# Designing a minibinder against a Brassicaceae FBD domain-containing protein

The target was an FBD domain-containing protein from Brassicaceae.

Target sequence: MSCLDDAYIDFDSRPDDKFLATLSSLSSLALYLKDEMVVGCSTIKFSRLMECIIYPEESDWIEPTLLLLGNSPKLKSLTIDYDCTPEPEDLPLSWNPPSSVPGCLSSELELFVWKFYGGREEEEQFLKYILANAKCLKTAVISLMRTTPDLEMMMEALKDIPRVSTESKLMFET

Starting binder: MKKQYFAFLIKDGDNKFQVAFFHKSEFDAIVKNFDVYEVRPFDSKEEAREFMKKRFKERLRKRR

The two are predicted to dock like this:
Amino acid sequence: MSCLDDAYIDFDSRPDDKFLATLSSLSSLALYLKDEMVVGCSTIKFSRLMECIIYPEESDWIEPTLLLLGNSPKLKSLTIDYDCTPEPEDLPLSWNPPSSVPGCLSSELELFVWKFYGGREEEEQFLKYILANAKCLKTAVISLMRTTPDLEMMMEALKDIPRVSTESKLMFET
Amino acid sequence: MKKQYFAFLIKDGDNKFQVAFFHKSEFDAIVKNFDVYEVRPFDSKEEAREFMKKRFKERLRKRR
Repeated sequence: MSCLDDAYIDFDSRPDDKFLATLSSLSSLALYLKDEMVVGCSTIKFSRLMECIIYPEESDWIEPTLLLLGNSPKLKSLTIDYDCTPEPEDLPLSWNPPSSVPGCLSSELELFVWKFYGGREEEEQFLKYILANAKCLKTAVISLMRTTPDLEMMMEALKDIPRVSTESKLMFET
Repeated sequence: MKKQYFAFLIKDGDNKFQVAFFHKSEFDAIVKNFDVYEVRPFDSKEEAREFMKKRFKERLRKRR
């Protein structure tokens, strides 16, 4: 019987697989994403998960996030939040296109948020992937640091990214 | 007093989580099956969620 609806998770080491299995009932997950958590997340089916917030620490968050999307068929909201990331410009990101499009992108995802987007190549590739595949997207909200060089040029580049959801709104936060 | 909503702080080894559970009947199962080190009761889900969100963001900032 499921007893977890919301979880806010900050792992210092790999959790017990029995605990990870209890997360399958969550409707809302906020996760401080570390290397050791990657393996655990990739095996959990989040059958009820509707909201997910990823707080990257110091490793590649892109691939584990794509795996999480593949295991979250009902996900309606995804947030990438660099607010607590120590050195976001130093994250060892890579972009490897997934072998198949996560189902939640095709049929469920309505809200995508990125706080403190940096505009690195791999970040742009991930963003382009989300916008190209999220057919039900209603809103994308992107926050840029005020110290971003050429803030207006970055915003114009972001506006030019094609969105498969043609009625979606792209909003910027200050 | 009808405090039916609980926020649990759970350990798994060195790991600490903040989870919210929304029914009193689940309380005994949680404390029996998990290493719970703090429990906070609330009158509503919204209050429990707000507490959990605030506490989680404070924890993350203290780690850095």

Nothing here was measured: the structures were predicted, and every effect on binding reflects how a computer model judged the interface.

## The end of helix 2 and the loop between the strands

The first design made the change R61K in the binder's helix 2, and computed binding stayed level. Lysine kept arginine's salt bridge to target Asp83 and also rested against target Cys84. Either positive side chain seemed adequate, and the starting binder remained the working design.

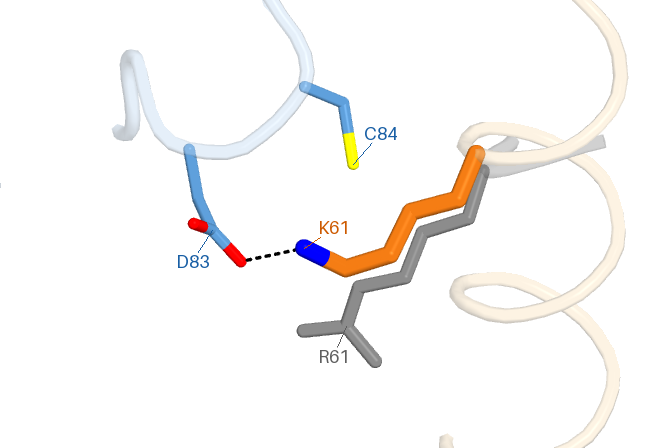
R61K beside target Asp83 and Cys84, with the old side chain in gray, the new one in orange and target residues in blue. Only one of the repeated predictions is pictured each time, with dashes for its possible hydrogen bonds; the text goes by what most predictions agree on, which may be fewer bonds.

D14N, in the loop between binder strands 1 and 2, was predicted to be harmless and was not kept. The aspartate had only grazed target Asp12, and asparagine found no lasting partner, so there was probably little at stake.

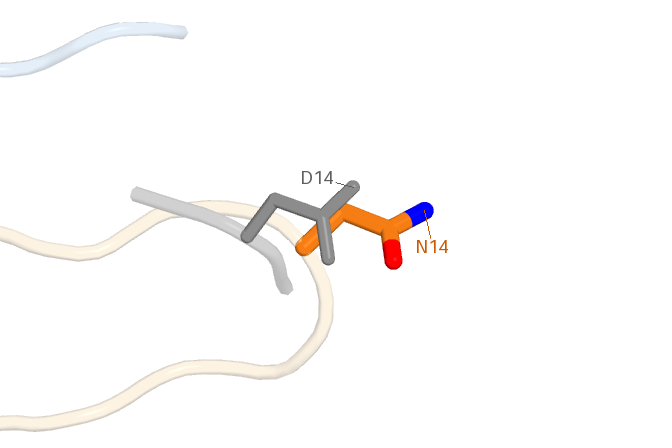
D14N, with the old binder overlaid on the new pose and no target residue near enough to draw.

Combining F17G in that loop, Q18I in strand 2 and K53E in helix 2 gave a predicted gain. Phe17 had lain against target Phe11 and Phe19, whereas glycine hardly reached the target. Binder Ile18 preserved the backbone hydrogen bond to target Tyr8, and Glu53 leaned on that tyrosine as lysine had. Binder Lys57 also picked up target Tyr55 and Asp81, while strand 2 lost some contacts. These shifts did not clearly explain the gain, and all three changes entered the working design together.

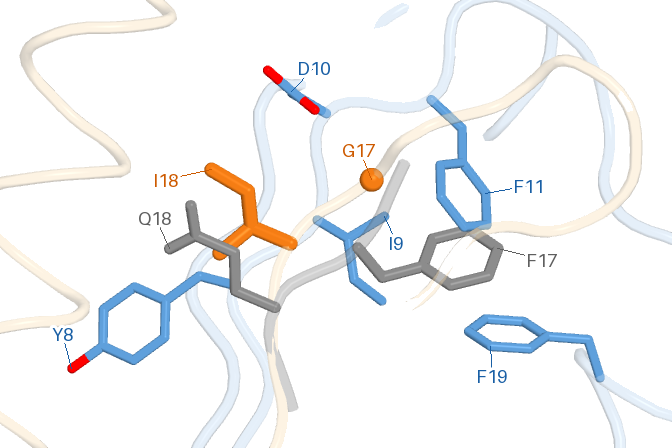
F17G and Q18I near target Tyr8, Ile9, Asp10, Phe11 and Phe19.

With D12V alone, in the same loop, computed binding went up. The binder's aspartate had touched target Phe11 and hydrogen-bonded to the backbone of target Asp16, but it also sat near that residue's negative charge. Valine nestled against target Phe11 and Phe19. Replacing a likely repulsion with hydrophobic contact plausibly explained the gain, and Val12 was kept.

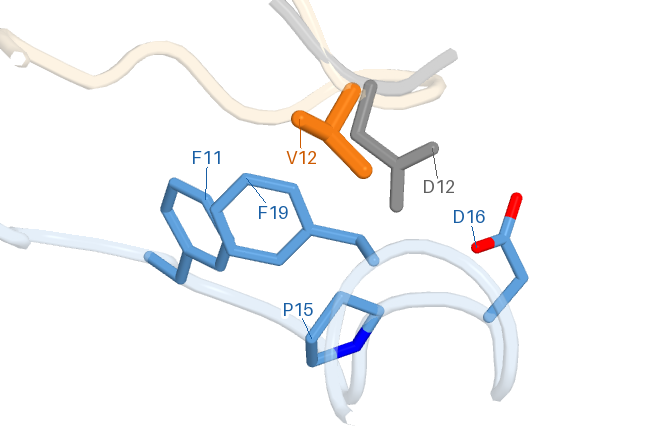
D12V among target Phe11, Pro15, Asp16 and Phe19.

## The face of helix 2

F56M, in helix 2, was predicted to diminish binding. The binder's phenylalanine had covered target Tyr8, Ile9, Asp10 and Tyr55. Methionine retained Tyr8 and Ile9 and reached Tyr32, but let go of the others, and binder Leu60 and Arg63 lost contacts with target Asp10. A broad, rigid ring probably filled this site better than a flexible chain, so Phe56 stayed.

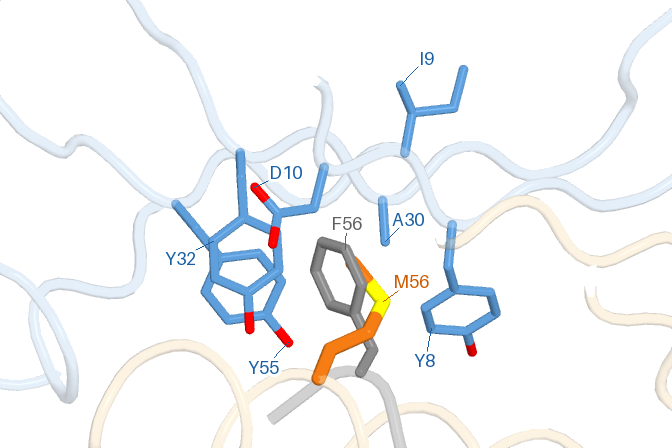
F56M against target Tyr8, Ile9, Asp10, Ala30, Tyr32 and Tyr55.

Pairing F56N with R59Q, a turn further along, brought a predicted loss, and neither was kept. Binder Asn56 hydrogen-bonded to target Asp10 but gave up Ile9 and Tyr55. Neutral Gln59 lost arginine's salt bridge to Asp10 and made no stable replacement. The smaller hydrophobic surface, the missing charge or both could have been responsible.

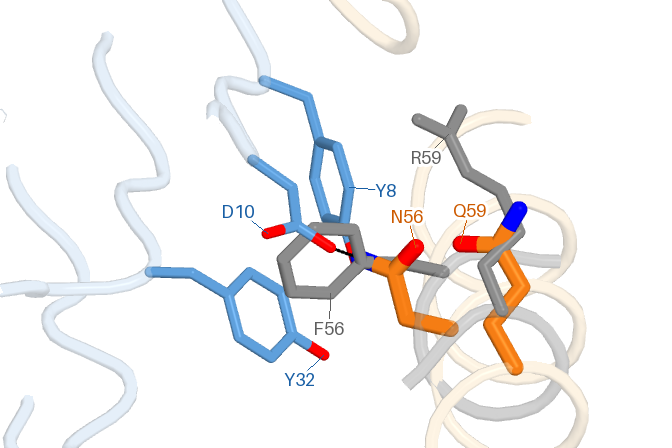
F56N and R59Q near target Tyr8, Asp10 and Tyr32, with the old binder overlaid on the new pose.

Computed binding fell sharply with N15D in the loop plus R49V and L60N in helix 2. The binder shifted on the target, and Asn60 ended up by target Glu57 and Pro86, away from leucine's seat on Asp10, Tyr32, Tyr55 and Cys84. Binder Asp15 held target Ser13 but lost Phe11, while Val49 traded a salt bridge with target Asp6 for contact with Tyr8. Losing the leucine was a plausible cause, though not an isolated one. The design was dropped.

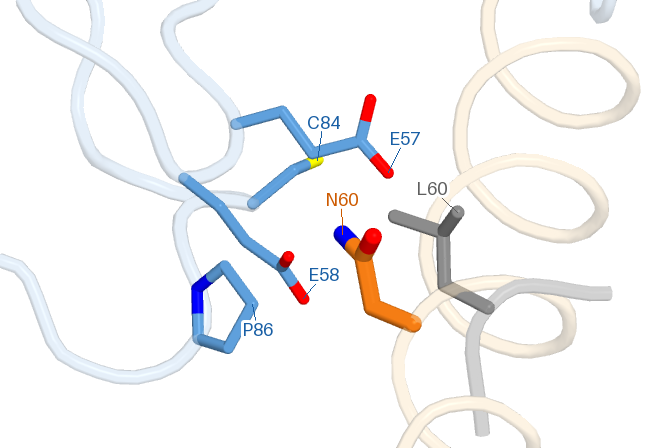
L60N with target Glu57, Glu58, Cys84 and Pro86, the old binder overlaid on the new pose.

## Helix 1, the strands and helix 2

N33E in helix 1, together with E53N in helix 2, was predicted to be helpful. Binder Asn33 had lacked a consistent partner, but the longer glutamate hydrogen-bonded to both the side chain and backbone of target Ser2. Position 53 stayed against target Tyr8. The new bonds offered the more visible explanation, although the changes were not separated, and both joined the working design.

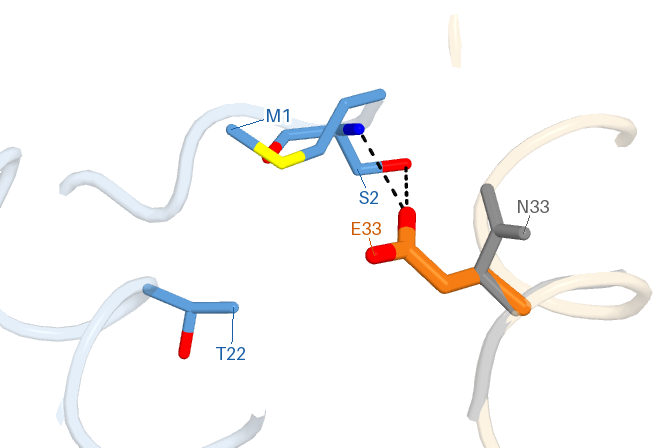
N33E near target Met1, Ser2 and Thr22.

I18L in strand 2 and R59Y in helix 2 sent computed binding down and were discarded. In the working design, Ile18 had settled against target Ile9, Phe11 and Phe19, whereas leucine merely brushed Tyr8 and Ile9. That suggested branching close to the backbone suited this spot. Binder Tyr59 hydrogen-bonded to target Asp10 but could not supply arginine's salt bridge.

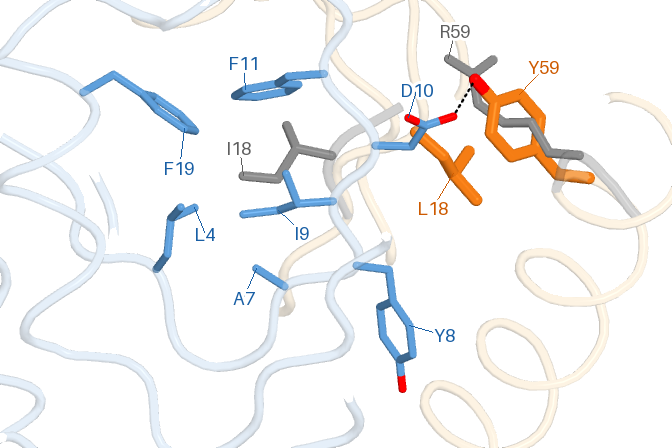
I18L and R59Y with target residues including Tyr8, Ile9, Asp10, Phe11 and Phe19.

The next design combined I10T in strand 1, E33D in helix 1, and R49K and L60G in helix 2, for a large predicted loss. Binder Thr10 lost isoleucine's contact with target Phe19, and the shorter Asp33 no longer bonded to target Ser2. Gly60 made a backbone hydrogen bond to target Tyr32 but had no side chain to cover Tyr55 and Cys84. Only Lys49 preserved its position's contacts, the salt bridges to target Asp6 and Glu51. None was carried forward.

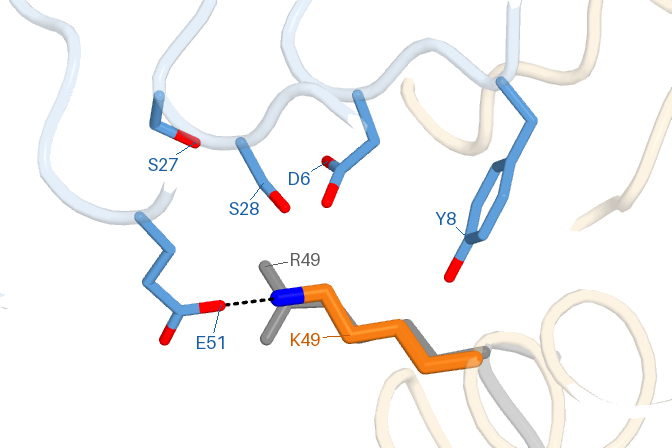
R49K near target Asp6, Tyr8, Ser27, Ser28 and Glu51.

V12R in the loop, M52V and R59F in helix 2, and R64Y at the binder's tail were predicted to be very harmful together. Arg12 formed a salt bridge with target Asp16 but abandoned Phe11 and Phe19. Binder Phe59 touched target Asp10 without pairing its charge, Tyr64 had only a loose hold on target Pro86, and Val52 stayed on target Tyr8. The new salt bridge apparently could not offset the losses, and the working design stood.

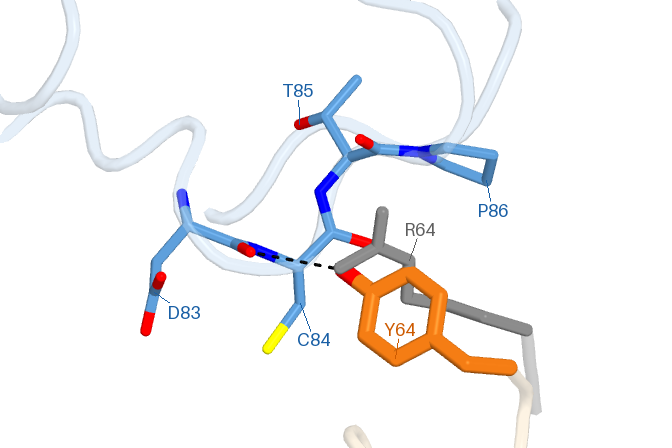
R64Y beside target Asp83, Cys84, Thr85 and Pro86.

Computed binding dropped steeply when V19Y in strand 2 came with K45Y, M52V and F56I in helix 2. Binder Tyr19 scarcely met target Tyr8, which valine had rested on, and Tyr45 exchanged a salt bridge with target Asp5 for a hydrogen bond to Asp6. Val52 again kept target Tyr8. Binder Ile56 reached only target Tyr8 and Tyr32, losing Ile9, Asp10, Ala30 and Tyr55. This fitted a need for the ring at 56, though the other changes may have contributed, and all were set aside.

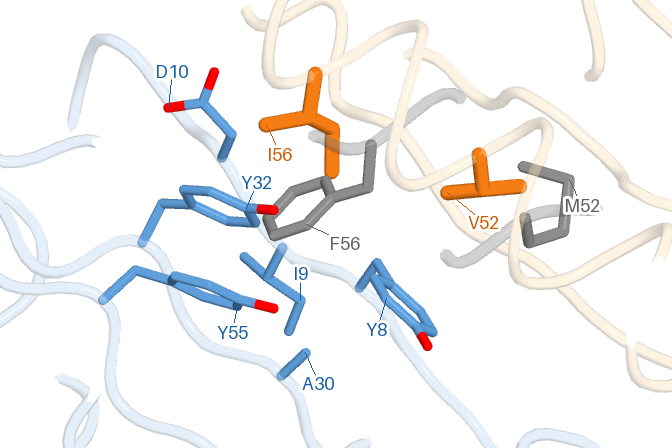
F56I and M52V against target Tyr8, Ile9, Asp10, Ala30, Tyr32 and Tyr55.

## Strand 2 and its neighbours

V19L and F22L in strand 2, E26Q in helix 1 and M52Q in helix 2 were predicted to boost binding greatly. Binder Leu19 lay against target Tyr8 and added a backbone hydrogen bond to it, while the unchanged Gly17 gained one to target Asp10. Binder Leu22 kept target Leu4 but released Cys3, and Gln52 stayed on Tyr8. Gln26 hydrogen-bonded to target Asp5, which glutamate would tend to repel. Better strand pairing and a better charge match were plausible reasons, but no single change could be credited. This became the working design.

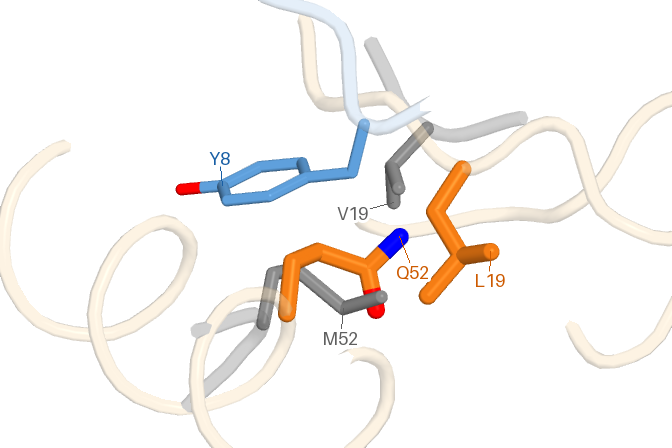
V19L and M52Q next to target Tyr8.

A20L, also in strand 2, was predicted to be harmful. Alanine had only skimmed target Leu4 and Asp6, and leucine pressed against Leu4 and Ala7. However, binder Ile10 and Ile30 lost Leu4, and binder Ala29 lost its backbone hydrogen bond to target Ser2. The added bulk probably displaced the target's N-terminal segment, so Ala20 stayed.

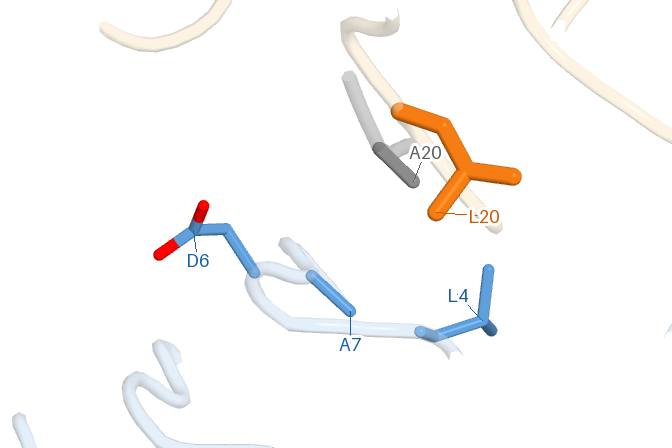
A20L beside target Leu4, Asp6 and Ala7.

## Helix 2 and the adjoining strands

Making L60I, R61K and R63K in helix 2 left computed binding essentially unchanged. Binder Ile60 met the same target residues as leucine. Lys61 kept the salt bridge to target Asp83, and Lys63 kept those to target Asp10 and Asp12, though it lost Tyr32. Preserving hydrophobic bulk and charge seemed sufficient here, but the changes were not adopted.

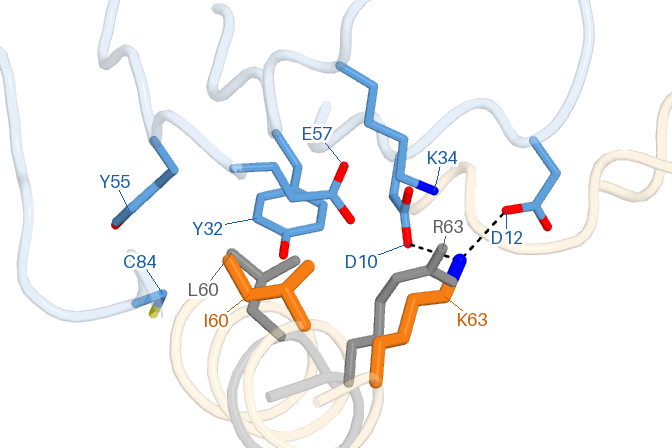
R63K and L60I with target residues including Asp10, Asp12, Tyr32, Lys34, Tyr55 and Cys84.

A large predicted loss followed F8N in strand 1, F21K in strand 2, and R49S and R61I in helix 2. Binder Lys21 gained a salt bridge to target Asp6 but left Tyr8, and Ser49 lost the hydrogen bond that Arg49 had made with that tyrosine. Ile61 could not pair with target Asp83. Binder Phe8 had hardly touched the target, so asparagine may instead have disturbed the binder's own packing. The design was not kept.

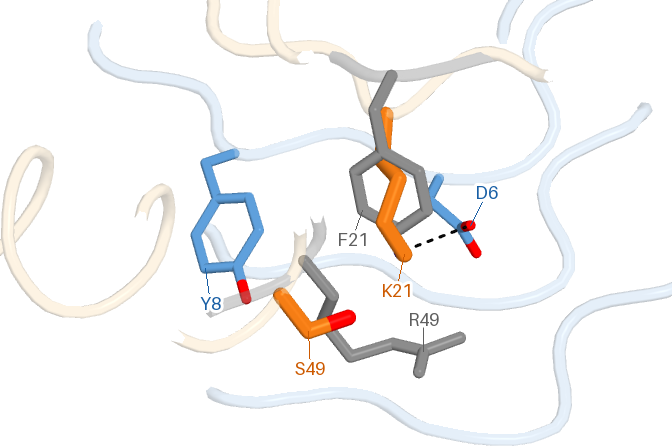
F21K and R49S near target Asp6 and Tyr8.

With G17H in the loop and F56L in helix 2, computed binding went far down. No reliable arrangement of the complex emerged, so the new contacts could not be read. Histidine may have upset the backbone pairing of binder Gly17 with target Asp10, and leucine may have underfilled the site of binder Phe56. Both changes were rejected.

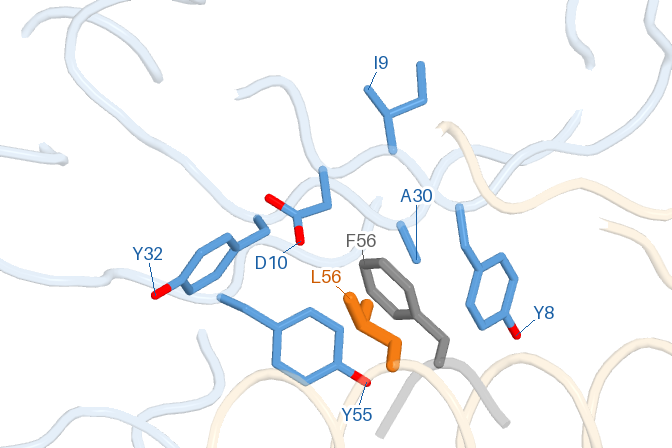
F56L with target Tyr8, Ile9, Asp10, Ala30, Tyr32 and Tyr55.

## What this target wants from a binder

The best design overall carried D12V, F17G, Q18I, V19L, F22L, E26Q, N33E, M52Q and K53N. Its interface was modelled with confidence, and its predicted binding was far better than the starting binder's.

Final binder: MKKQYFAFLIKVGDNKGILAFLHKSQFDAIVKEFDVYEVRPFDSKEEAREFQNKRFKERLRKRR

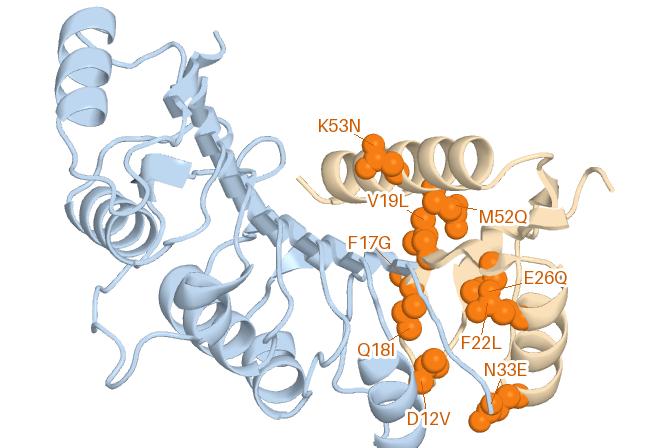
The final complex, with the target in pale blue, the binder in pale orange and side chains that differ from the start as orange spheres.

The predictions favored a binder that paired its backbone with the target's, through Gly17 to target Asp10 and Leu19 to target Tyr8. Hydrophobic side chains flanked that pairing, with binder Ile10, Val12 and Ile18 around target Phe19, binder Leu22 on target Leu4, and binder Phe21 on target Tyr8. Helix 1 added hydrogen bonds from Gln26 to target Asp5 and from Glu33 to target Ser2.

On helix 2, the predictions favored phenylalanine at 56, spanning target Tyr8 to Tyr55, and leucine or isoleucine at 60. Positive side chains at 59, 61 and 63 matched target Asp10, Asp83 and Asp12, with lysine serving as well as arginine at 61 and 63.

The clearest things to avoid, each tested alone, were aspartate at binder position 12, leucine's bulk at 20 and methionine in place of Phe56. Other replacements at 56, glycine or asparagine at 60, and loss of the charge at 59 also accompanied lower predicted binding, though only in combination with other changes.